Sequence edits to a minibinder against a Sel1 repeat family protein

The target is a Sel1 repeat family protein from Nitrospinaceae, possibly a single domain of it.

Target sequence: MTEDSNGLEEEILELYREPVIGSGYGNTYGEQNLVALVEKYRSLSDEGMHFMSDLVTAYSTSTDLATSYISVGVLHAIGLNDQVEKAYDWAKTQDEAASITSHFDIGKSLSDHFIKNF

Starting binder sequence: SEELIEFIEFLIKQIKNIIKEIEEKVEKLESGEPSPEERKRIIGRIEQLINILTFLLRVLERVIEELEQQ

Predicted structure:
Amino acid sequence: MTEDSNGLEEEILELYREPVIGSGYGNTYGEQNLVALVEKYRSLSDEGMHFMSDLVTAYSTSTDLATSYISVGVLHAIGLNDQVEKAYDWAKTQDEAASITSHFDIGKSLSDHFIKNF
Amino acid sequence: SEELIEFIEFLIKQIKNIIKEIEEKVEKLESGEPSPEERKRIIGRIEQLINILTFLLRVLERVIEELEQQ
């Protein structure tokens, strides 16, 4: 159980960082990462989905914008609207609230454009 | 293609906002007021903003190509 969770966690973390094809600016922090994460989520068992949704939720409240805005996009795409709202609530408490919420809007818009809903 | 045009307008708006944000942070660095630790955080945020900007420019290019094929 714990070893499966560590392996799964590492796979998920790599999807946040890994360029899908080669090295380049367009593959690192955007729609391809979002799509890969959502596809990973859809491939998991119910237990894996629960683990991944908790992990992505944890990353959605980070001042590392590359991580948090993609996480919000994933949460939005998989239908966890309460968690999306909580991420926005957290963002509004931050020093750069306007910047963070604007980036979250980008994540949701990418999800709407590139991901078909469940 | 109305949806594509609306998406293009959204992307352009976000690109402008990110450029403005980068300019403001560069101005802060040029002021000399931030501490060494603050400077490191500001530089890190600028790097994140450049990555997102570069990504949005690539998405914009692809959406424009999609529009041209319609």

All structures and outcomes here come from computational prediction, not from measurement.

Step 1 edits the binder's Asn17 to Lys in helix 1, and Arg62 to Lys and Glu68 to Lys in helix 2. The starting design has no reliable placement, so the old contacts are unknown. The variant is predicted to bind better and becomes the current lead. Lys62 forms a salt bridge with target Glu31 and rests on Phe114, Lys17 grazes target Ser102, and Lys68 makes no lasting contact. The charge pair may help, though no edit is isolated.

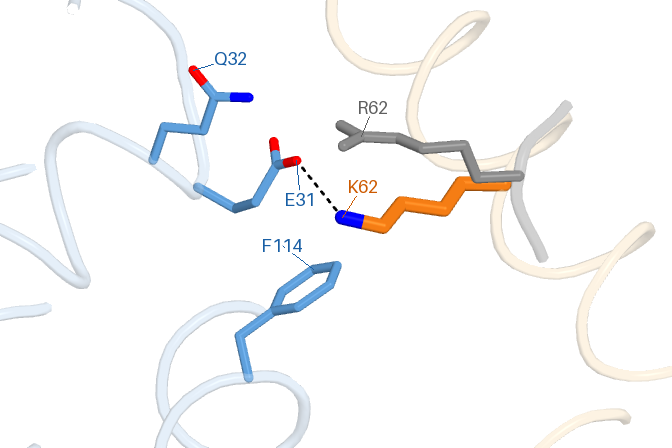
Arg62 to Lys near target Glu31, Gln32 and Phe114, with the old side chain gray, the new one orange and target residues blue. Throughout, dashed lines are the polar contacts of just the one model drawn; a bond that most other predictions lack is treated as absent in the text.

Step 2 changes binder Ile52 to Tyr, Arg58 to Leu and Glu66 to Tyr, all in helix 2. Ile52 packs against target Tyr69 and His103, while Arg58 and Glu66 only brush target Asn27 and His113, respectively. Predicted binding is far worse, and the model cannot place the variant. A rigid ring at 52 may crowd the target's rings.

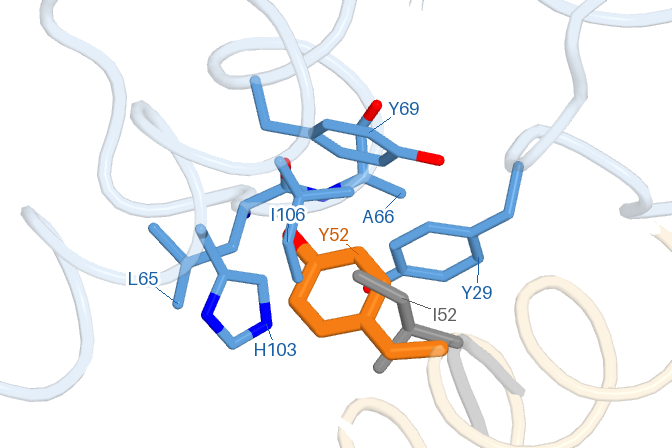
Ile52 to Tyr, overlaid on the earlier pose, near target Tyr69, His103 and Ile106.

Step 3 edits binder Ile52 to Met alone, again beside target Tyr69 and His103. This design is predicted to bind far better and becomes the current lead. Met52 keeps both partners and also reaches target Ile106, probably because a long, unbranched, nonpolar chain can bend to fill the space among them.

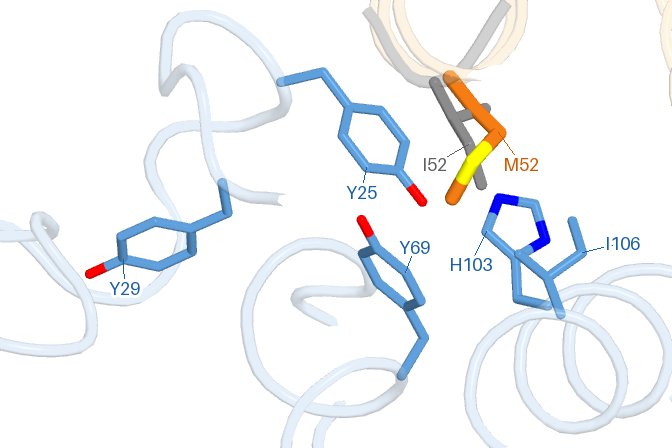
Ile52 to Met near target Tyr69, His103 and Ile106.

Step 4 combines binder Glu21 to Arg in helix 1 with Leu49 to Val, Asn51 to Phe and Leu56 to Phe in helix 2. On the target, Glu21 hydrogen-bonds to Ser99, Leu49 skims Ser99 and His103, Asn51 grazes Tyr25, and Leu56 lies against Ile106. The set is predicted to be very damaging. No dependable pose remains, so the contacts cannot identify a cause.

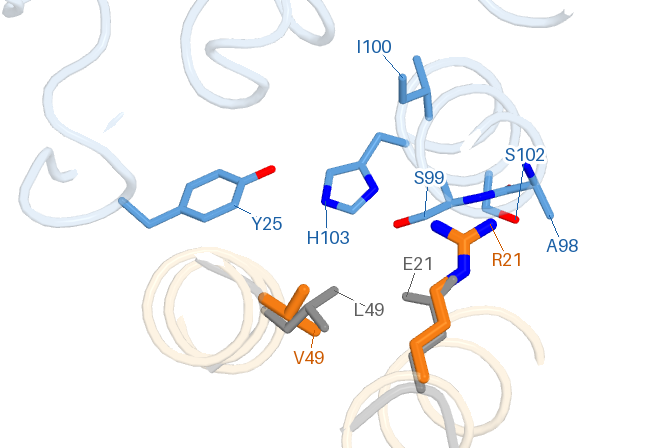
Glu21 to Arg and Leu49 to Val, overlaid on the earlier pose, near target Ala98, Ser99 and His103.

Step 5 changes binder Arg45 to Tyr in helix 2, where the arginine forms a salt bridge with target Glu96. The edit is predicted to be tolerated, with little change, and is not kept. Tyr45 packs against target Leu65, Glu96 and Ser99 and hydrogen-bonds to Ser99, while binder Gln48 gains a hydrogen bond to the Leu65 backbone. These contacts seem to offset the lost charge pair.

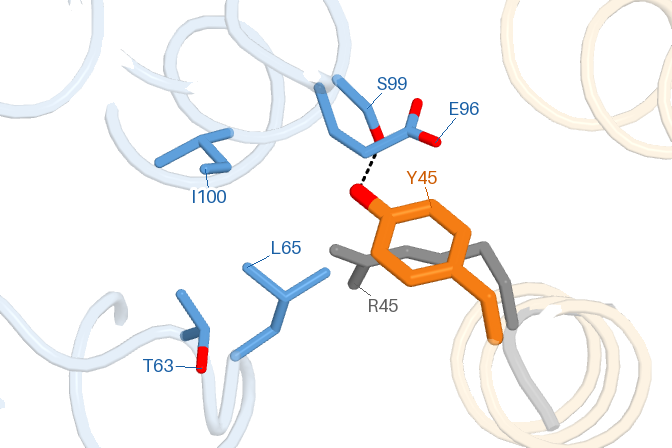
Arg45 to Tyr near target Leu65, Glu96 and Ser99.

Step 6 edits binder Phe7 to Ser and Glu21 to Leu in helix 1. Phe7 covers target Ser109, His113 and Phe114, and Glu21 bonds to target Ser99. The pair is predicted to bind far worse, without a settled pose. Serine is probably too small to cover the aromatic patch, although the edits are not separated here.

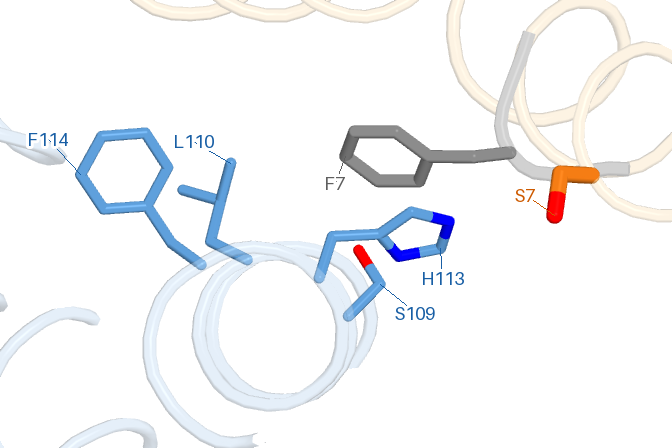
Phe7 to Ser near target Ser109, His113 and Phe114.

Step 7 pairs binder Glu21 to His with Asn51 to Tyr, replacing the hydrogen bond to target Ser99 and a slight contact with target Tyr25. A much worse binder is predicted. His21 touches Ser99 without bonding, Tyr51 lies on target Asn27, and binder Arg45 loses its salt bridge to Glu96. The new packing may be poor compensation for those polar contacts.

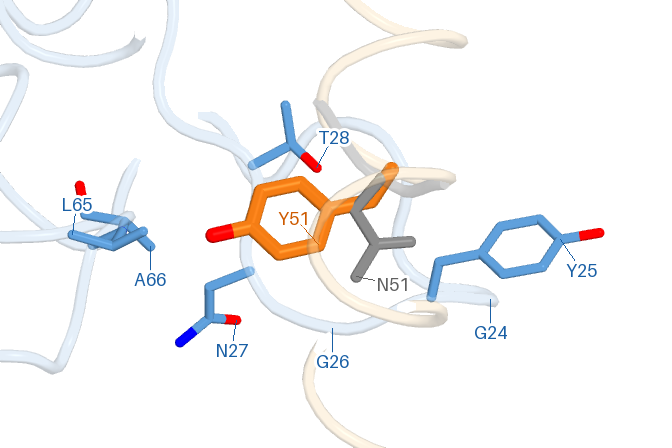
Asn51 to Tyr near target Tyr25, Gly26 and Asn27.

Step 8 changes binder Gln14 to Glu and Lys17 to Ser in helix 1, along with Asn51 to Phe. Gln14 rests on target Ile106, and the others lightly touch target Ser102 and Tyr25, respectively. The combination is predicted to be severely damaging and leaves the placement uncertain. Added negative charge near target Asp105 may contribute, as may another ring at 51.

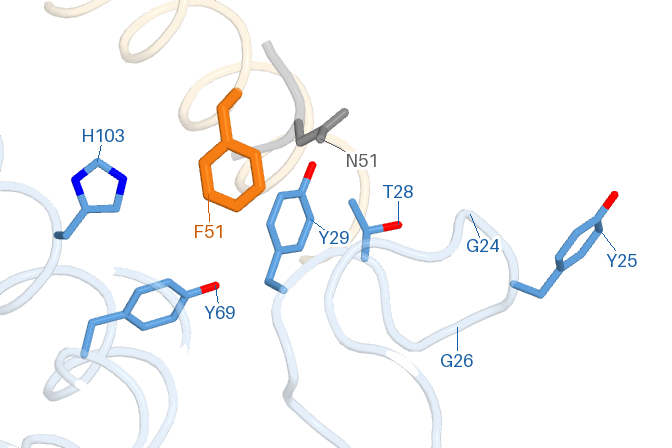
Asn51 to Phe near target Gly24, Tyr25 and Gly26.

Step 9 joins binder Glu21 to Leu with Arg45 to Tyr, replacing the polar partners of target Ser99 and Glu96. The variant is predicted to bind better and becomes the current lead. Leu21 meets target Ala98, Tyr45 covers Leu65, Glu96 and Ser99, and binder Gln48 bonds to the backbone of target Thr63 and Leu65. Binder Phe7, Phe10 and Glu66 lose contacts with target Ser109, Asp105 and His113, respectively. Since Tyr45 alone is neutral, Leu21 appears to make the difference in this setting, perhaps by matching the nonpolar alanine.

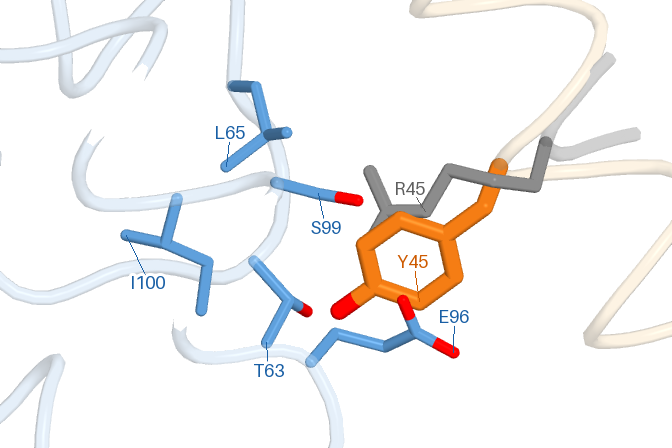
Arg45 to Tyr near target Thr63, Leu65, Glu96 and Ser99.

Step 10 edits binder Phe7 to Leu, Leu21 to Tyr, Phe55 to Asn and Arg58 to Met. On the target, Phe7 contacts His113 and Phe114, Leu21 contacts Ala98, Phe55 in helix 2 spans Thr28, Gly30 and Leu110, and Arg58 brushes Gly24. Predicted binding is worse. Tyr21 hydrogen-bonds to target Ser102 and the Ala98 backbone, Asn55 bonds to Tyr69, and Met58 lies on Tyr25, but Leu7 keeps only His113. The new bonds may not repay the loss of the phenylalanine rings.

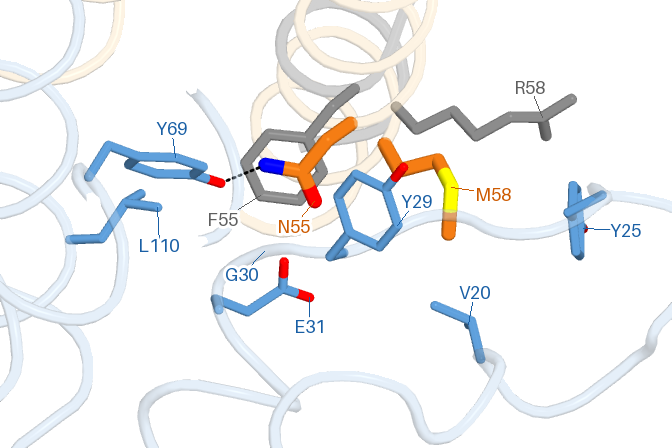
Phe55 to Asn and Arg58 to Met near target Tyr25, Gly30, Tyr69 and Leu110.

Step 11 changes binder Lys25 to Ser in helix 1, and Leu56 to Phe and Val59 to His in helix 2. Lys25 forms a salt bridge with target Glu96, while Leu56 and Val59 pack against target Ile106 and Phe114, respectively. These edits are predicted to be highly damaging, and no trustworthy pose emerges. Losing the charge pair or crowding the nonpolar contacts could each be responsible.

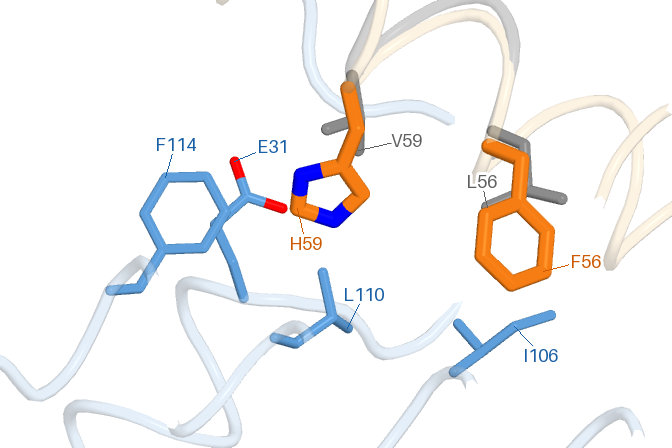
Val59 to His and Leu56 to Phe, overlaid on the earlier pose, near target Ile106, Leu110 and Phe114.

Step 12 makes the binder edits Lys17 to Ala, Ile18 to Val, Leu21 to Phe and Leu56 to Tyr. In the current lead, Lys17 pairs with target Asp105, Ile18 skims Ser102, Leu21 touches Ala98 and Leu56 touches Ile106. The design is predicted to bind worse. Phe21 adds target Ser99, and Tyr56 reaches Tyr69 and bonds to His103. However, the salt bridge is gone, and binder Tyr45, Met52 and Phe55 lose target Leu65, Ile106 and Leu110, respectively. The larger rings may displace their neighbors.

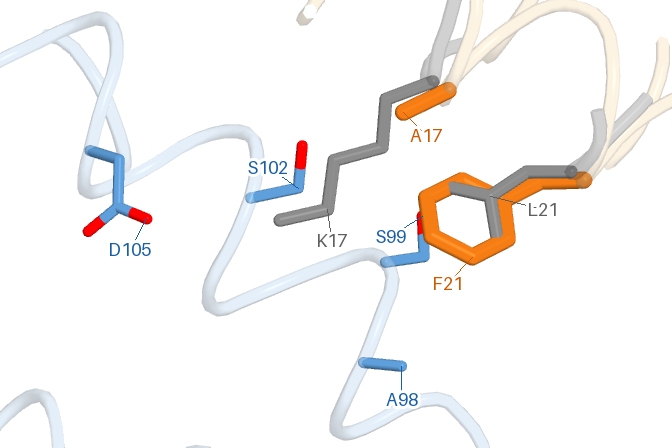
Leu21 to Phe and Lys17 to Ala near target Ala98, Ser99, Ser102 and Asp105.

Step 13 edits binder Phe7 to Leu and Tyr45 to Gln. Phe7 sits on target His113 and Phe114, and Tyr45 on target Leu65, Glu96 and Ser99. Far worse binding is predicted, with no clear placement. Removing broad side chains from both ends of the interface may leave too little to hold it.

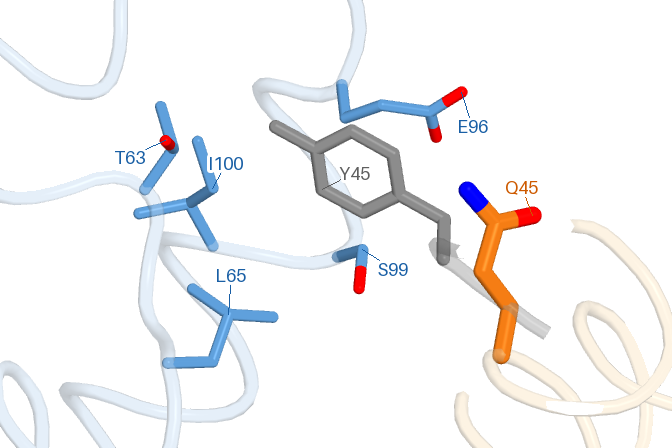
Tyr45 to Gln near target Leu65, Glu96 and Ser99.

Step 14 changes only binder Leu56 to Ala, at the contact with target Ile106. This edit is predicted to be very damaging, and the pose becomes unreliable. A methyl group probably leaves a gap in the nonpolar center, so a modest-looking contact can matter greatly.

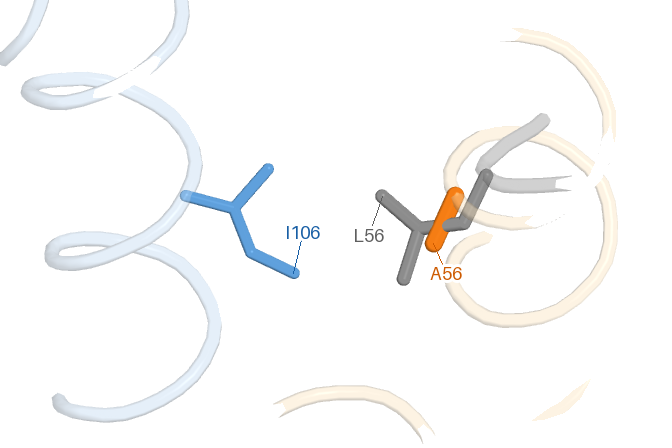
Leu56 to Ala beside target Ile106.

Step 15 combines binder Phe10 to Leu in helix 1 with Tyr45 to Lys, Phe55 to Gln and Leu56 to Tyr. On the target, Phe10 contacts Ile106 and Ser109, Tyr45 the Leu65 patch, Phe55 Thr28, Gly30 and Leu110, and Leu56 Ile106. The variant is predicted to bind much worse and cannot be positioned with confidence. Extensive loss of aromatic packing is a plausible cause.

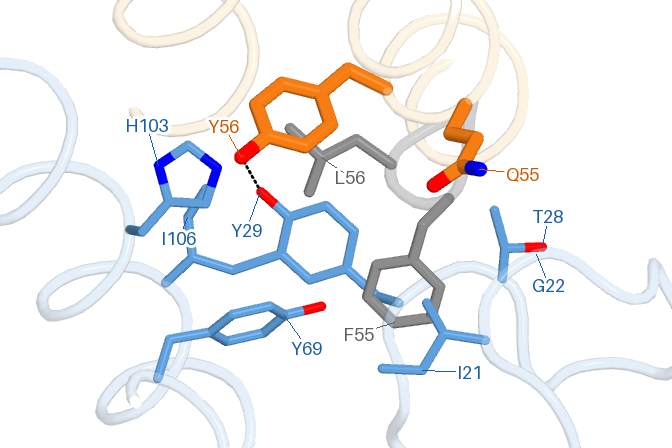
Phe55 to Gln and Leu56 to Tyr near target Thr28, Tyr69, His103 and Ile106.

Step 16 edits binder Leu49 to Phe, Met52 to Arg, Leu56 to Met and Arg58 to Glu. Leu49 grazes target Ser99 and His103, Met52 sits among Tyr69, His103 and Ile106, Leu56 touches Ile106, and Arg58 brushes Gly24. The predicted effect is strongly damaging. Phe49 packs more fully, Met56 retains Ile106 and Glu58 skims target Tyr29, but Arg52 misses Ile106. Burying a charge at 52 may be the main cost, though it is not isolated.

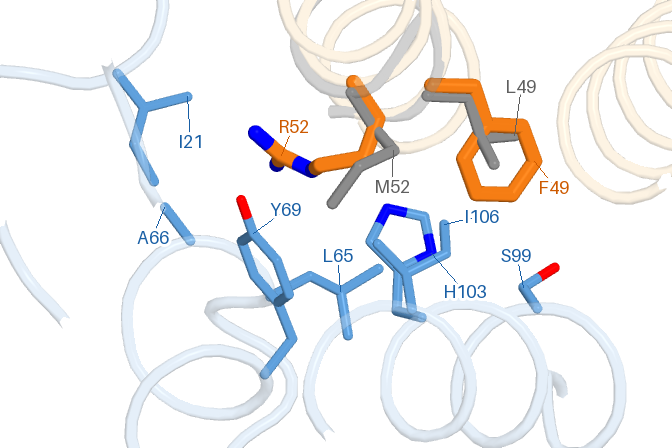
Met52 to Arg and Leu49 to Phe near target Tyr69, Ser99, His103 and Ile106.

Step 17 changes binder Tyr45 to Val, Leu49 to Glu, Met52 to Asp and Lys62 to Arg. The first three lie along the target surface from Leu65 and Glu96 to His103 and Ile106, and Lys62 pairs with target Glu31. This design is predicted to bind far worse and has no credible pose. Carboxylates probably suit neither the nonpolar center nor this acidic target.

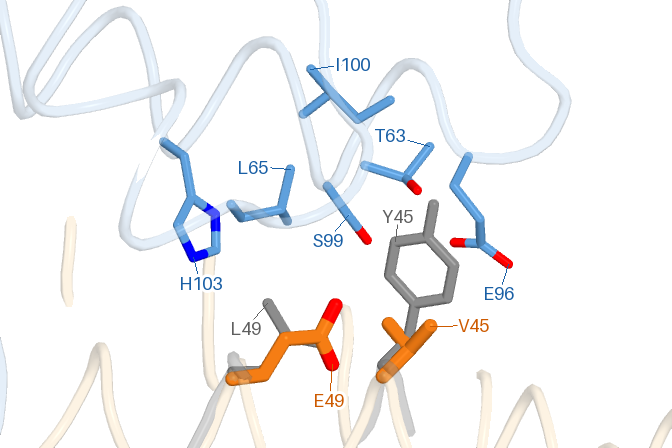
Tyr45 to Val and Leu49 to Glu, overlaid on the earlier pose, near target Leu65, Glu96, Ser99 and His103.

Step 18 makes the binder edits Phe7 to Tyr and Val26 to Ile in helix 1, and Thr54 to Val and Val59 to Ile in helix 2. Phe7 contacts target His113 and Phe114, Val59 contacts Phe114, and the others have no lasting partner. The set is predicted to be advantageous and gives the new current lead. Tyr7 lies on target Ser109 and His113, Val54 gains Tyr25, and Ile59 spans Glu31 and Phe114. Ile26 stays clear of the target, and binder Phe10 loses target Ile106. Small gains in size or nonpolar surface may jointly improve the fit.

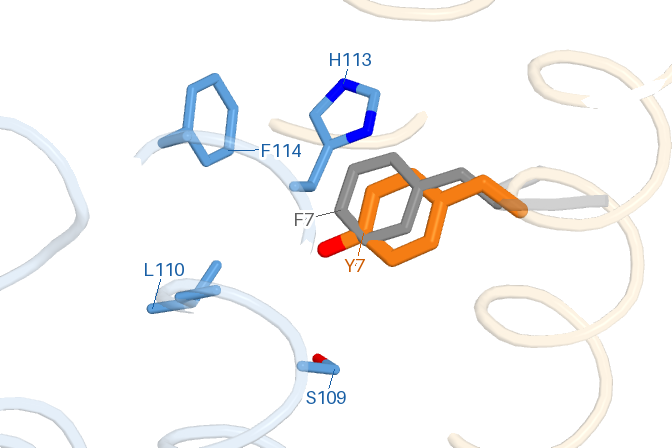
Phe7 to Tyr near target Ser109, His113 and Phe114.

Step 19 edits binder Tyr7 to His, where the tyrosine rests on target Ser109 and His113. The change is predicted to be very damaging. His7 packs against and hydrogen-bonds to His113 but loses Ser109. Far away, binder Lys25 loses its bond to target Ser99, and Tyr45 loses Leu65 and Ser99. The smaller, more polar ring may let the whole binder shift.

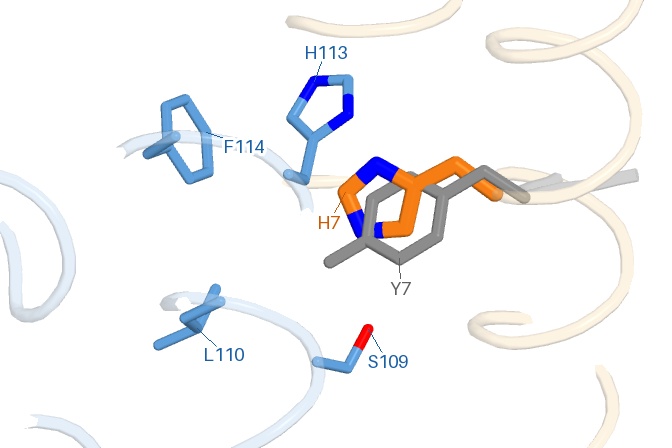
Tyr7 to His near target Ser109, His113 and Phe114.

The best design overall is that of step 18, which carries the edits of steps 1, 3, 9 and 18. It is predicted to bind far better than the start, with a confidently modelled interface.

Final binder sequence: SEELIEYIEFLIKQIKKIIKLIEEKIEKLESGEPSPEERKRIIGYIEQLINMLVFLLRILEKVIEELKQQ

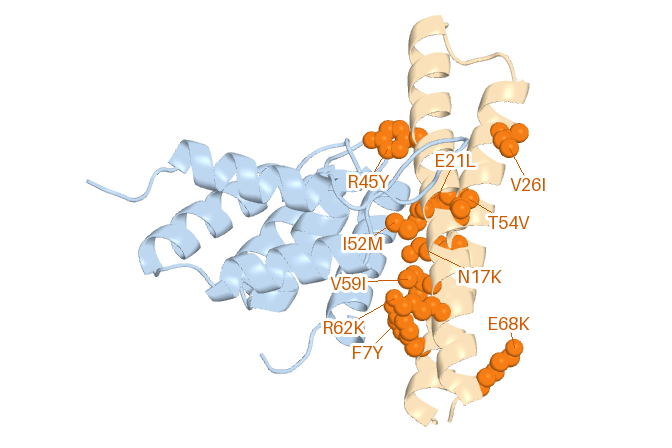
The final complex, with the target pale blue, the binder pale orange and side chains that differ from the start as orange spheres.

The predictions favor a nonpolar center, with flexible binder Met52 among target Tyr69, His103 and Ile106, and Leu56 against Ile106. At binder position 7 they favor Tyr or Phe over target His113. These preferences have the support of single edits. Less directly, they favor binder Phe55 against target Leu110 and the loop around Thr28, and aliphatic Leu21, Val54 and Ile59 against target Ala98, Tyr25 and Phe114, respectively. Binder Tyr45 and Gln48 hold the region around target Leu65, although Tyr45 alone is no better than Arg. At the rim, binder Lys17, Lys25 and Lys62 pair with target Asp105, Glu96 and Glu31, respectively.

The predictions disfavor shrinking binder Leu56 or putting His at 7. From combined edits only, they also argue against charge at 52, rings at 51, 52 or 56, polar replacements for Phe55, and small residues at 7. Extra hydrogen bonds are not expected to make up for lost packing.